The surface this antibody Fv covers on its target, a cupin domain-containing protein from Burkholderia, is a patch of loops and adjoining strands. Proline, isoleucine and aromatic side chains give it a hydrophobic core, while lysine, glutamine and glutamate offer polar partners. Every structure and binding effect described here comes from computer predictions of the complex, not from measurement.

Target: MTENSIPTTKPSDIFDLKTGIFNLLPKSGVVKVVNELPHEKNPIHFHENEETLLILEGSLKLYWQDQESELFVEAHPGEKIFLPKGIPHYSEAGDSGCFYLITDRFVE

Starting Fv: VH: EVQLVESGGGLVKPGGSLRLSCAASGYTFSSYMLHWVRQAPGKGLEWIGYIVPLSDTTHYNEKFKTRFTISVDKAKNSAYLQMNSLRAEDTAVYYCTRGNEDSRQLAYWGQGTLVTVSS VL: DIQMTQSPSSLSASVGDRVTITCRASEDISRFVAWYQQKPGKVPKLLIYDADNLETGVPSRFSGTGSGTDYTLTISSLQPEDVATYFCQQSWSFSATFGQGTKLEIK

In silico complex, binder last:
């Protein structure tokens, strides 16, 4: 099993917007600031490039399909989600919504 | 413009196998999900599964999971549906379709290829 | 997999009538539903996505609504060229399952 083939979470201990932006800023790409309402949903999609999310407030639960089962990770403030390219997934914000940063790295 | 052209349909006996092809053009092949959908004569649309060419990730309708396999050849901008252990009920027109920008809504359809499973 | 159940199975109406077709999902799909039109002998055509967004080039007499598990396609004033079979499809999760279809005819 390779970590590069599935979504993962890791703690970062980054809780503020300014530090988060500087931490996530790629050589080439964008950092987006996203606010989602409680239980806001994002339907199935995938990305052409790897993405990293950093949760600053609330929580986000992100689902993807294994061969036999639906798997998920859940991230809380100060945690990152690493999303491999080409992996279909959907997500739902927690009871308090979710405020997070997302970076989309253009060419590697 | 986006074009999808299915081929490989024909007559096959029960228990046989057949591989359908979908030649894609007019877009970046790796960037969108490609789906297979079938329609038996006089019947509705039945989703078979998808593939994400970028990652080779597949997902199937449970009904077909053990008998049908979707694959791609990115060098040829082509997708394939391998069908094994065919039955009379698999007689249908088979479409390949591509999702739109979100890859979820099936905006582009080929003209289909007919598979007839009969003794 | 999420199942989609359409009603009615068939429908006959006059030109100018308001027509509604319903679709029920086996679980909450949060408005992520698409509607397709298939005219006789033709391939399916996307009409509406995400419950209420009209695809480019689709006449404004078509509209969609719904939430949760229940969704509706409406034709506000039926035209002769609207004779077709209509399908809903859930676009929320990994499966792209279709409803069984509704055949619409003109009286």
């Amino acid at each position: 099993m390779t970590e590069n083939s599935i979504p993962t979470t890791k703690p970062s201990d980054i809780f503020d917007l300014k530090t988060g932006i500087f931490n996530l800023l790629p050589k080439s790409g964008v950092v987006k600031v996203v606010n989602e309402l409680p239980h806001e949903k994002n339907p199935i999609h995938f990305h052409e490039n790897e993405e990293t999310l950093l949760i600053l407030e609330g929580s986000l639960k992100l689902y993807w399909q294994d061969q036999e089962s639906e798997l998920f990770v859940e991230a809380h403030p100060g945690e990152k989600i690493f999303l491999p390219k080409g992996i279909p997934h959907y997500s739902e914000a927690g009871d308090s919504g979710c405020f997070y940063l997302i970076t989309d790295r253009f060419v590697e | 413009e986006v074009q999808l052209v299915e081929s490989g349909g024909g007559l096959v006996k029960p228990g046989g196998s057949l591989r359908l092809s979908c030649a894609a053009s007019g877009y970046t092949f790796s960037s969108y999900m490609l789906h297979w959908v079938r329609q038996a004569p006089g019947k509705g649309l039945e989703w078979i599964g998808y593939i994400v060419p970028l990652s080779d990730t597949t997902h199937y309708n449970e009904k077909f999971k053990t008998r049908f396999t979707i694959s791609v050849d990115k060098a040829k901008n082509s997708a394939y549906l391998q069908m094994n252990s065919l039955r009379a009920e698999d007689t249908a027109v088979y479409y390949c379709t591509r999702g739109n920008e979100d890859s979820r809504q099936l905006a582009y359809w080929g003209q289909g290829t007919l598979v007839t499973v009969s003794s | 997999d999420i199942q989609m159940t359409q009603s009615p199975s068939s429908l006959s109406a006059s030109v100018g009538d308001r027509v509604t077709i319903t679709c029920r999902a086996s679980e909450d799909i949060s408005r992520f539903v698409a509607w397709y039109q298939q005219k006789p002998g033709k391939v399916p055509k996307l009409l509406i996505y995400d419950a209420d967004n009209l695809e480019t080039g689709v006449p404004s007499r078509f509209s969609g609504t719904g939430s949760g598990t229940d969704y509706t396609l409406t034709i506000s004033s039926l035209q002769p060229e609207d004779v077709a079979t209509y399908f809903c499809q859930q676009s929320w999760s990994f499966s792209a399952t279709f409803g069984q279809g509704t055949k619409l005819e003109i009286k």

HC and LC mark the antibody's heavy and light chains, each numbered sequentially, and residues without either label belong to the target. In the starting model, CDR-H2 lies against F46, G86 and P88, CDR-H3 reaches P43 and I44, and CDR-L1 meets K41 and P43. CDR-L3 spreads its aromatic rings from K41 across to W64 and Y90. Each mutant is built on the best design so far, called the reference, and compared with it.

The first mutant is HC S55G with LC F32W/S91G/F94L, and computed binding goes down sharply. In the reference, HC S55 hydrogen-bonds to the G86 backbone, LC F32 rests on P43, and LC F94 nestles among I44, W64, P88, Y90 and their neighbors. The mutant cannot be placed reliably on the target. Losing the hydrogen bond or the LC F94 ring could be responsible, but the substitutions are not separated.

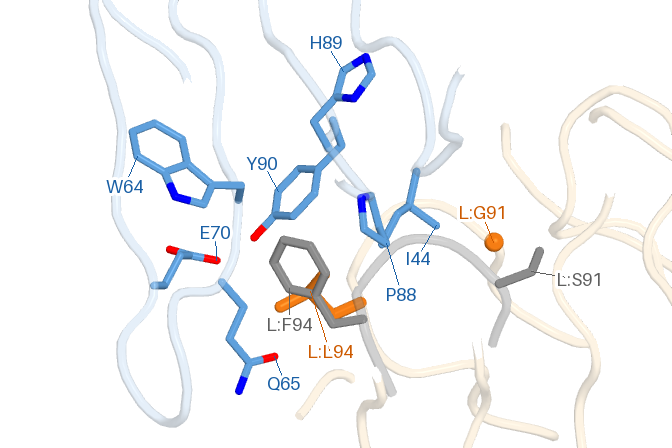
LC S91G/F94L near I44, W64, P88 and Y90, with old side chains in gray, new ones in orange and target residues in blue. These views use one predicted model apiece and draw its polar contacts as dashes; only those that persist from model to model count as bonds in the text.

LC F32L, in CDR-L1, leaves predicted binding about the same. Leucine still covers P43, suggesting that this contact does not require an aromatic ring. The hydrogen bonds from LC S30 to K41 and from the LC W92 backbone to I44 drop out, as does HC M33's contact with I44, without an evident cost. The substitution is not kept.

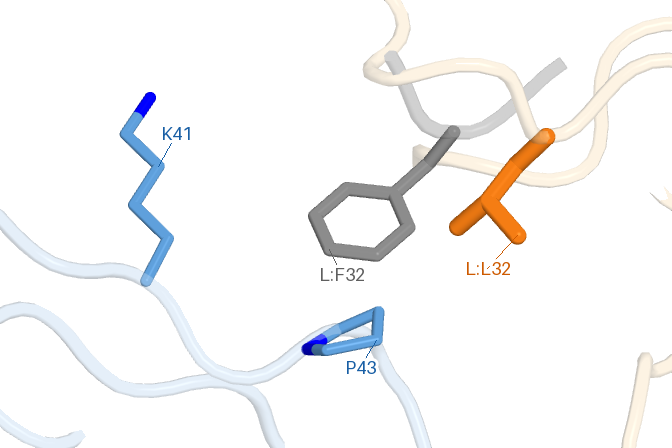
LC F32L beside K41 and P43.

With HC R104H, in CDR-H3, computed binding again hardly moves. Arginine lies along P43 and I44 and hydrogen-bonds to the I44 backbone, whereas histidine retains only the packing against I44. The arginine's extra contacts therefore seem dispensable, though it stays in the reference.

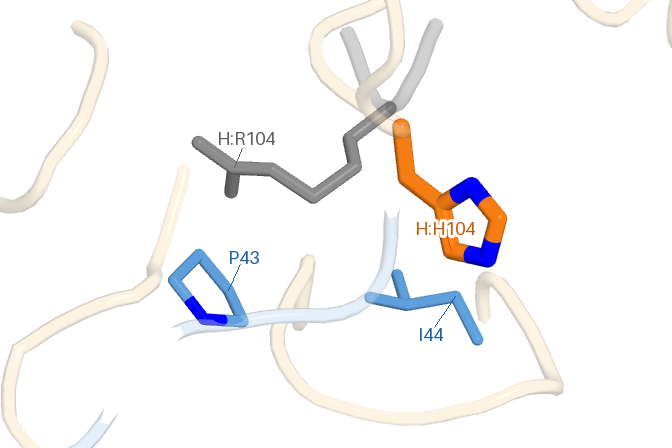
HC R104H with P43 and I44.

HC Y32F is expected to leave affinity essentially unchanged and is also set aside. This CDR-H1 position only grazes F46 with either ring, so the tyrosine hydroxyl appears to contribute little.

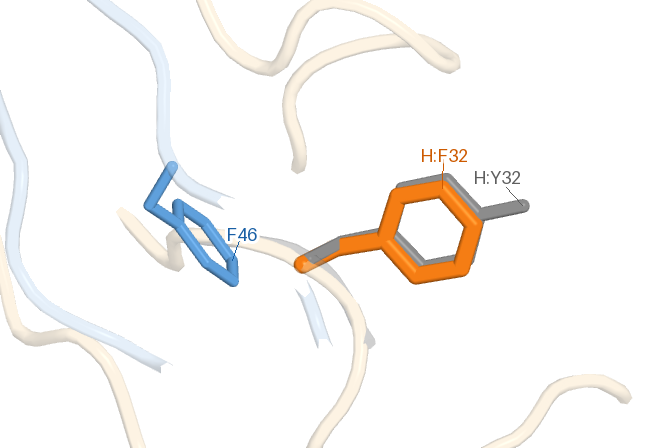
HC Y32F next to F46.

Pairing HC Y32L with LC S30Q gives a mutant predicted to bind worse. The leucine remains at the fringe of F46. The glutamine still lies against K41 but lacks the hydrogen bond that serine makes to it. That loss may matter, or the heavy-chain ring may help support its own loop.

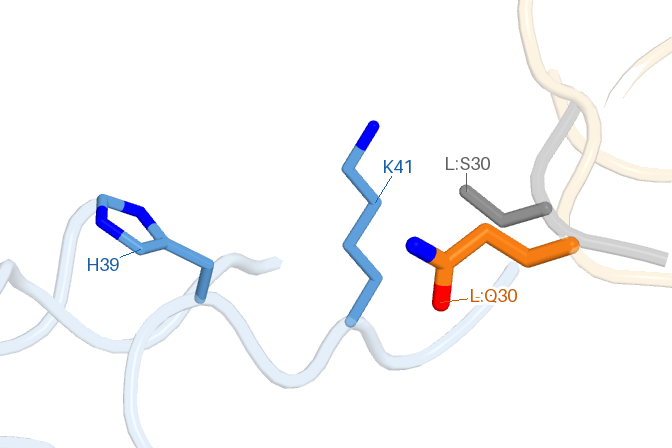
LC S30Q near H39 and K41.

HC S55G/S103N with LC F32Y/F94L is expected to reduce affinity greatly. No trustworthy pose emerges, so the new contacts are unknown. HC S103 only skims F46 in the reference, and tyrosine preserves a ring at the position facing P43. Suspicion falls on HC S55G and LC F94L, both shared with the first mutant, although neither is tested alone.

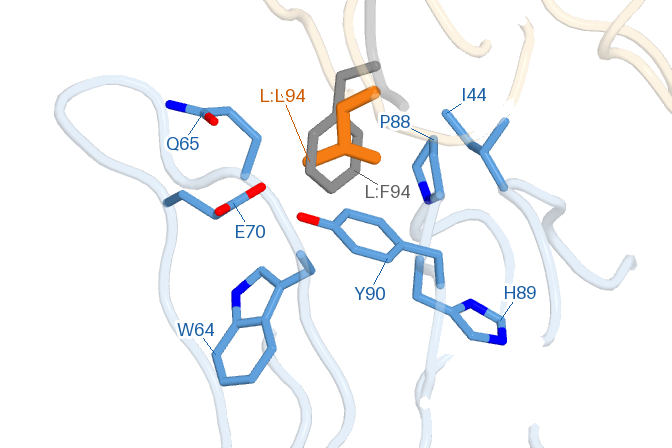
LC F94L among I44, W64, Q65, E70, P88, H89 and Y90.

For HC V52G/H59F, computed binding falls steeply. Both positions belong to CDR-H2, where valine fits against F46, G86 and P88, and histidine meets Q65. The mutant's binding geometry is uncertain, but glycine would remove a hydrophobic filler and loosen the loop, while phenylalanine would offer Q65 no polar partner.

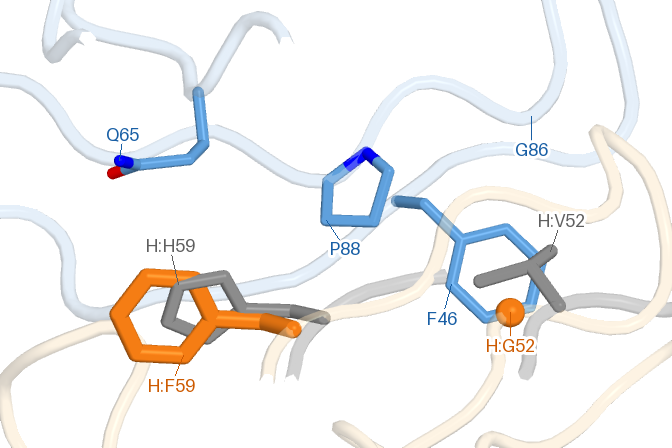
HC V52G/H59F with F46, Q65, G86 and P88.

The mutant carrying HC L54W and LC S91K is predicted to bind far worse. In the reference, HC L54 leans on E48, K85 and G86, and LC S91 sits at the edge of P43 and I44. Both replacements are bulkier, and lysine brings a charge near hydrophobic residues. Crowding or charge burial is plausible, but there is no dependable pose to check.

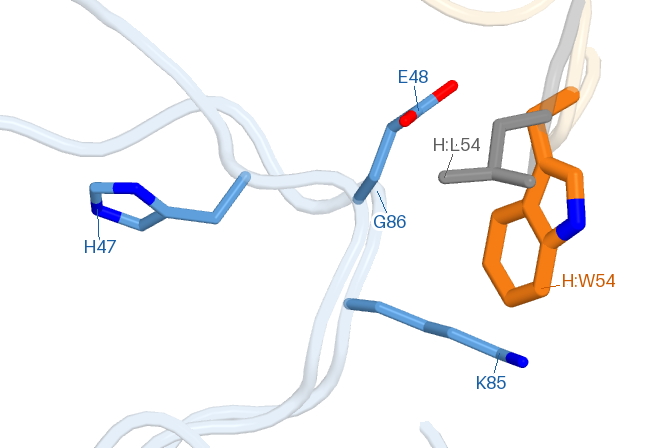
HC L54W beside H47, E48, K85 and G86.

HC L54S on its own sends computed binding down. Serine is too short to replace leucine's packing along E48, K85 and G86, and the model no longer settles on a clear arrangement. As a single substitution, it gives more direct evidence that leucine's nonpolar bulk is useful here.

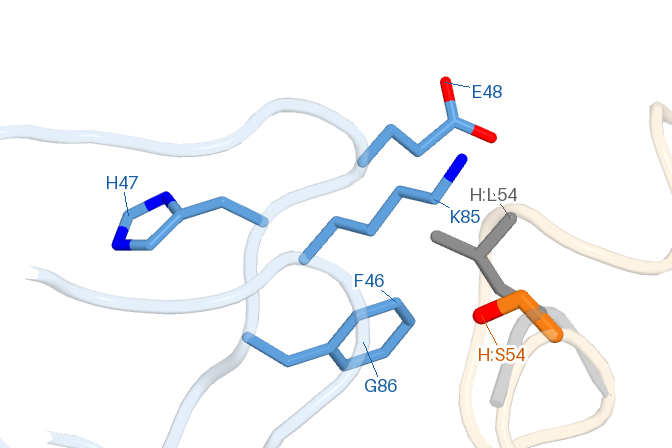
HC L54S near F46, H47, E48, K85 and G86.

LC W92L, in CDR-L3, is expected to enhance affinity. Leucine gives up tryptophan's contact with Y90 but keeps K41, P43 and the backbone hydrogen bond to I44. Around it, LC S93 picks up Y90, LC F32 reaches K41, and LC D28 gains a backbone hydrogen bond with K41, while LC S30 loses its own bond to that lysine. The smaller side chain may let neighboring residues settle closer. This mutant becomes the reference.

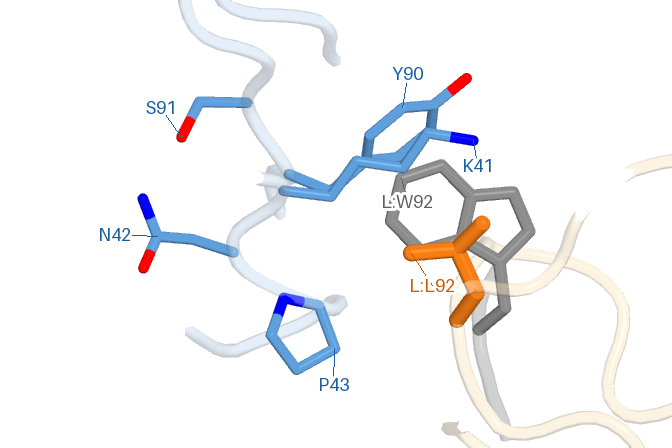
LC W92L with K41, N42, P43 and Y90.

Adding LC F32R lowers computed binding. Phenylalanine now touches both K41 and P43, and arginine holds on to P43 alone. A positive charge probably makes a poor neighbor for K41, which fits with uncharged leucine being tolerated at this position earlier.

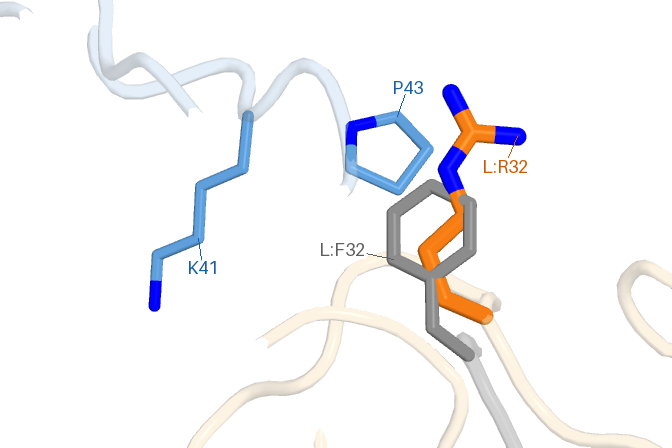
LC F32R next to K41 and P43.

HC Y32F/S55R with LC S30T/L92T is predicted to bind much worse. The complex is too uncertain to read new contacts from. HC Y32F is neutral alone in the starting design, and LC S30 now only brushes K41. Likelier causes are a long arginine replacing the serine bonded to G86, or threonine replacing the leucine that covers K41 and P43.

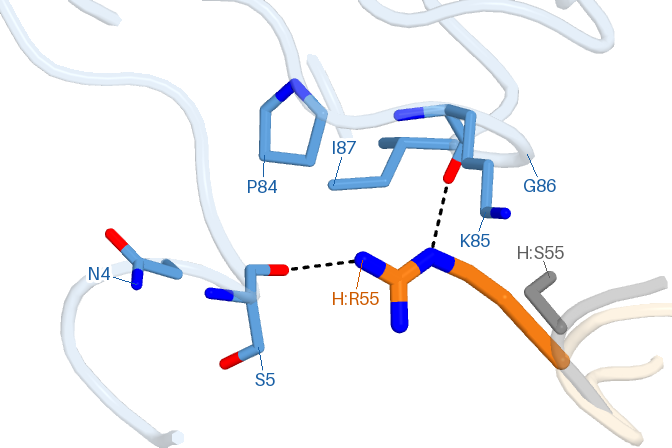
HC S55R near P84, K85, G86 and I87.

With HC R104N and LC S30G, computed binding goes up. Asparagine keeps the contact with I44 and releases P43, while glycine, like the serine before it, scarcely meets K41. Elsewhere LC L92 gains Y90, HC L54 loses G86, and the backbone hydrogen bond between LC D28 and K41 disappears. These exchanges do not clearly explain the gain or assign it to either substitution. Both enter the reference.

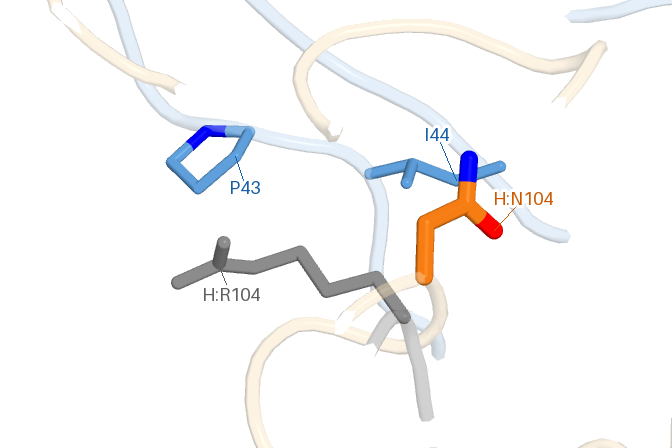
HC R104N beside P43 and I44.

Combining HC S103G with LC G30S/S91A/L92F is expected to reduce affinity. HC G103 lacks the backbone hydrogen bond that serine now makes with I44, and LC F94 loses touch with Y63. Yet LC F92 adds N42, LC S30 presses on K41, and LC D28 gains a salt bridge and a hydrogen bond there, so added contacts do not guarantee a better prediction. The result fits a preference for leucine over aromatics at LC 92 without isolating it.

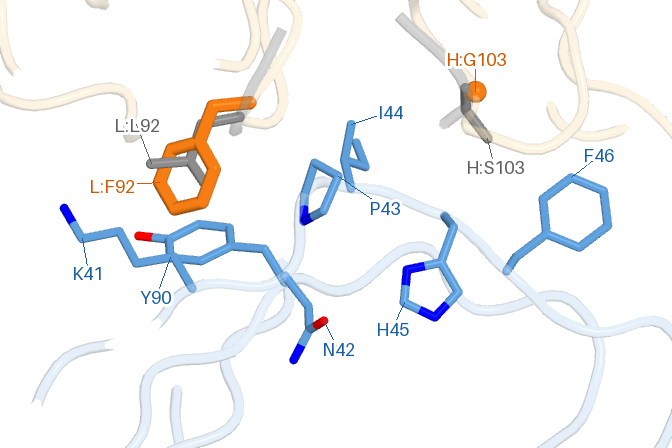
LC L92F and HC S103G with K41, N42, P43, I44 and Y90.

HC T57I/D102G/S103G with LC S91A is predicted to bind better. In CDR-H2, isoleucine extends threonine's contact with P88 to I87, a sensible hydrophobic match. The CDR-H3 glycines give up HC D102's packing against P43 and HC S103's backbone bond to I44, while LC A91 stays peripheral. The salt bridge from LC D28 to K41 returns, though some packing around G86 and P88 is lost. Since HC S103G and LC S91A also occur in the preceding mutant, HC T57I and HC D102G are tempting explanations, but neither is tested alone. All four are carried forward.

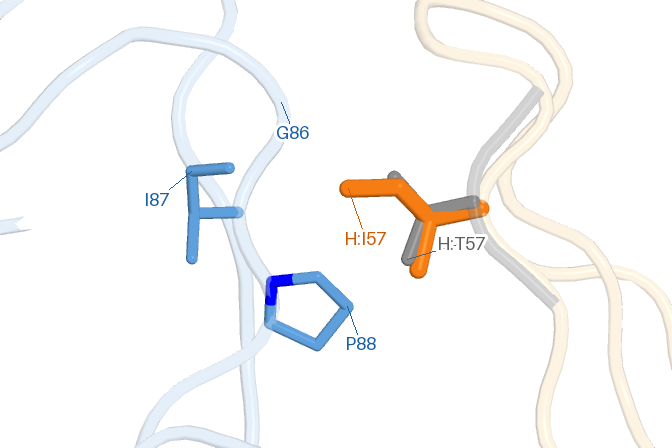
HC T57I alongside G86, I87 and P88.

LC I29L/G30K, in CDR-L1, brings a large drop in computed binding. The leucine has no stable contact with the target, and the new lysine lies against K41, where both old residues make only glancing contact. LC D28 trades its salt bridge for a backbone hydrogen bond, LC F32 loses K41, and LC L92 loses Y90. Repulsion between the lysines is a reasonable inference, though LC I29L could also reshape the loop. The reference stands.

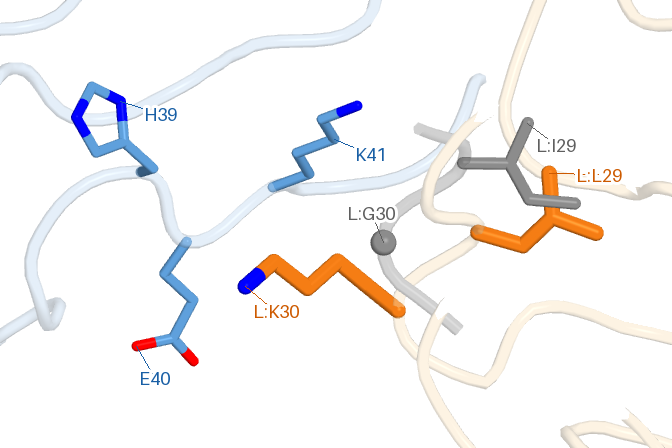
LC I29L/G30K near H39, E40 and K41.

The best design overall carries HC T57I/D102G/S103G/R104N and LC S30G/S91A/W92L. It is predicted to bind far better than the starting Fv, and its interface is modelled with confidence.

Final Fv: VH: EVQLVESGGGLVKPGGSLRLSCAASGYTFSSYMLHWVRQAPGKGLEWIGYIVPLSDITHYNEKFKTRFTISVDKAKNSAYLQMNSLRAEDTAVYYCTRGNEGGNQLAYWGQGTLVTVSS VL: DIQMTQSPSSLSASVGDRVTITCRASEDIGRFVAWYQQKPGKVPKLLIYDADNLETGVPSRFSGTGSGTDYTLTISSLQPEDVATYFCQQALSFSATFGQGTKLEIK

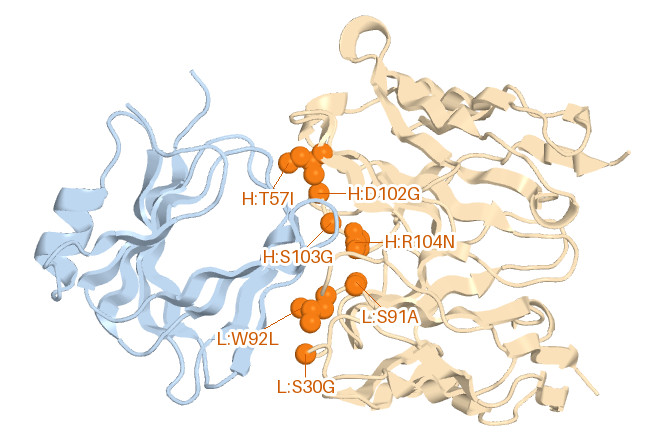
The final complex, with the target in pale blue, the Fv in pale orange and side chains that differ from the start as orange spheres.

The predictions favor a binder that covers this target's hydrophobic core with well-sized nonpolar side chains. HC M33, HC Y50, HC V52, HC L54 and HC I57 together cover I44, F46, I87 and P88. The ring of LC F94 spans I44, Y63, W64, Q65, E70 and Y90. At LC 92, leucine is preferred to tryptophan and retains the backbone hydrogen bond to I44, while LC 32 suits an uncharged, hydrophobic residue over K41 and P43.

Around that core, the modelled interface uses matched polar partners: HC S31 with E48, HC S55 with the G86 backbone, HC H59 with Q65, and salt bridges from LC D28 to K41 and from framework residue HC K65 to E68. Small residues are accommodated at HC 102 to 104, LC 30 and LC 91. The predictions argue against placing positive charge beside K41 or shrinking HC L54 to serine. On the less direct evidence of combined substitutions, they also favor keeping HC V52, HC S55 and LC F94, and avoiding extra bulk at HC 54 and LC 91.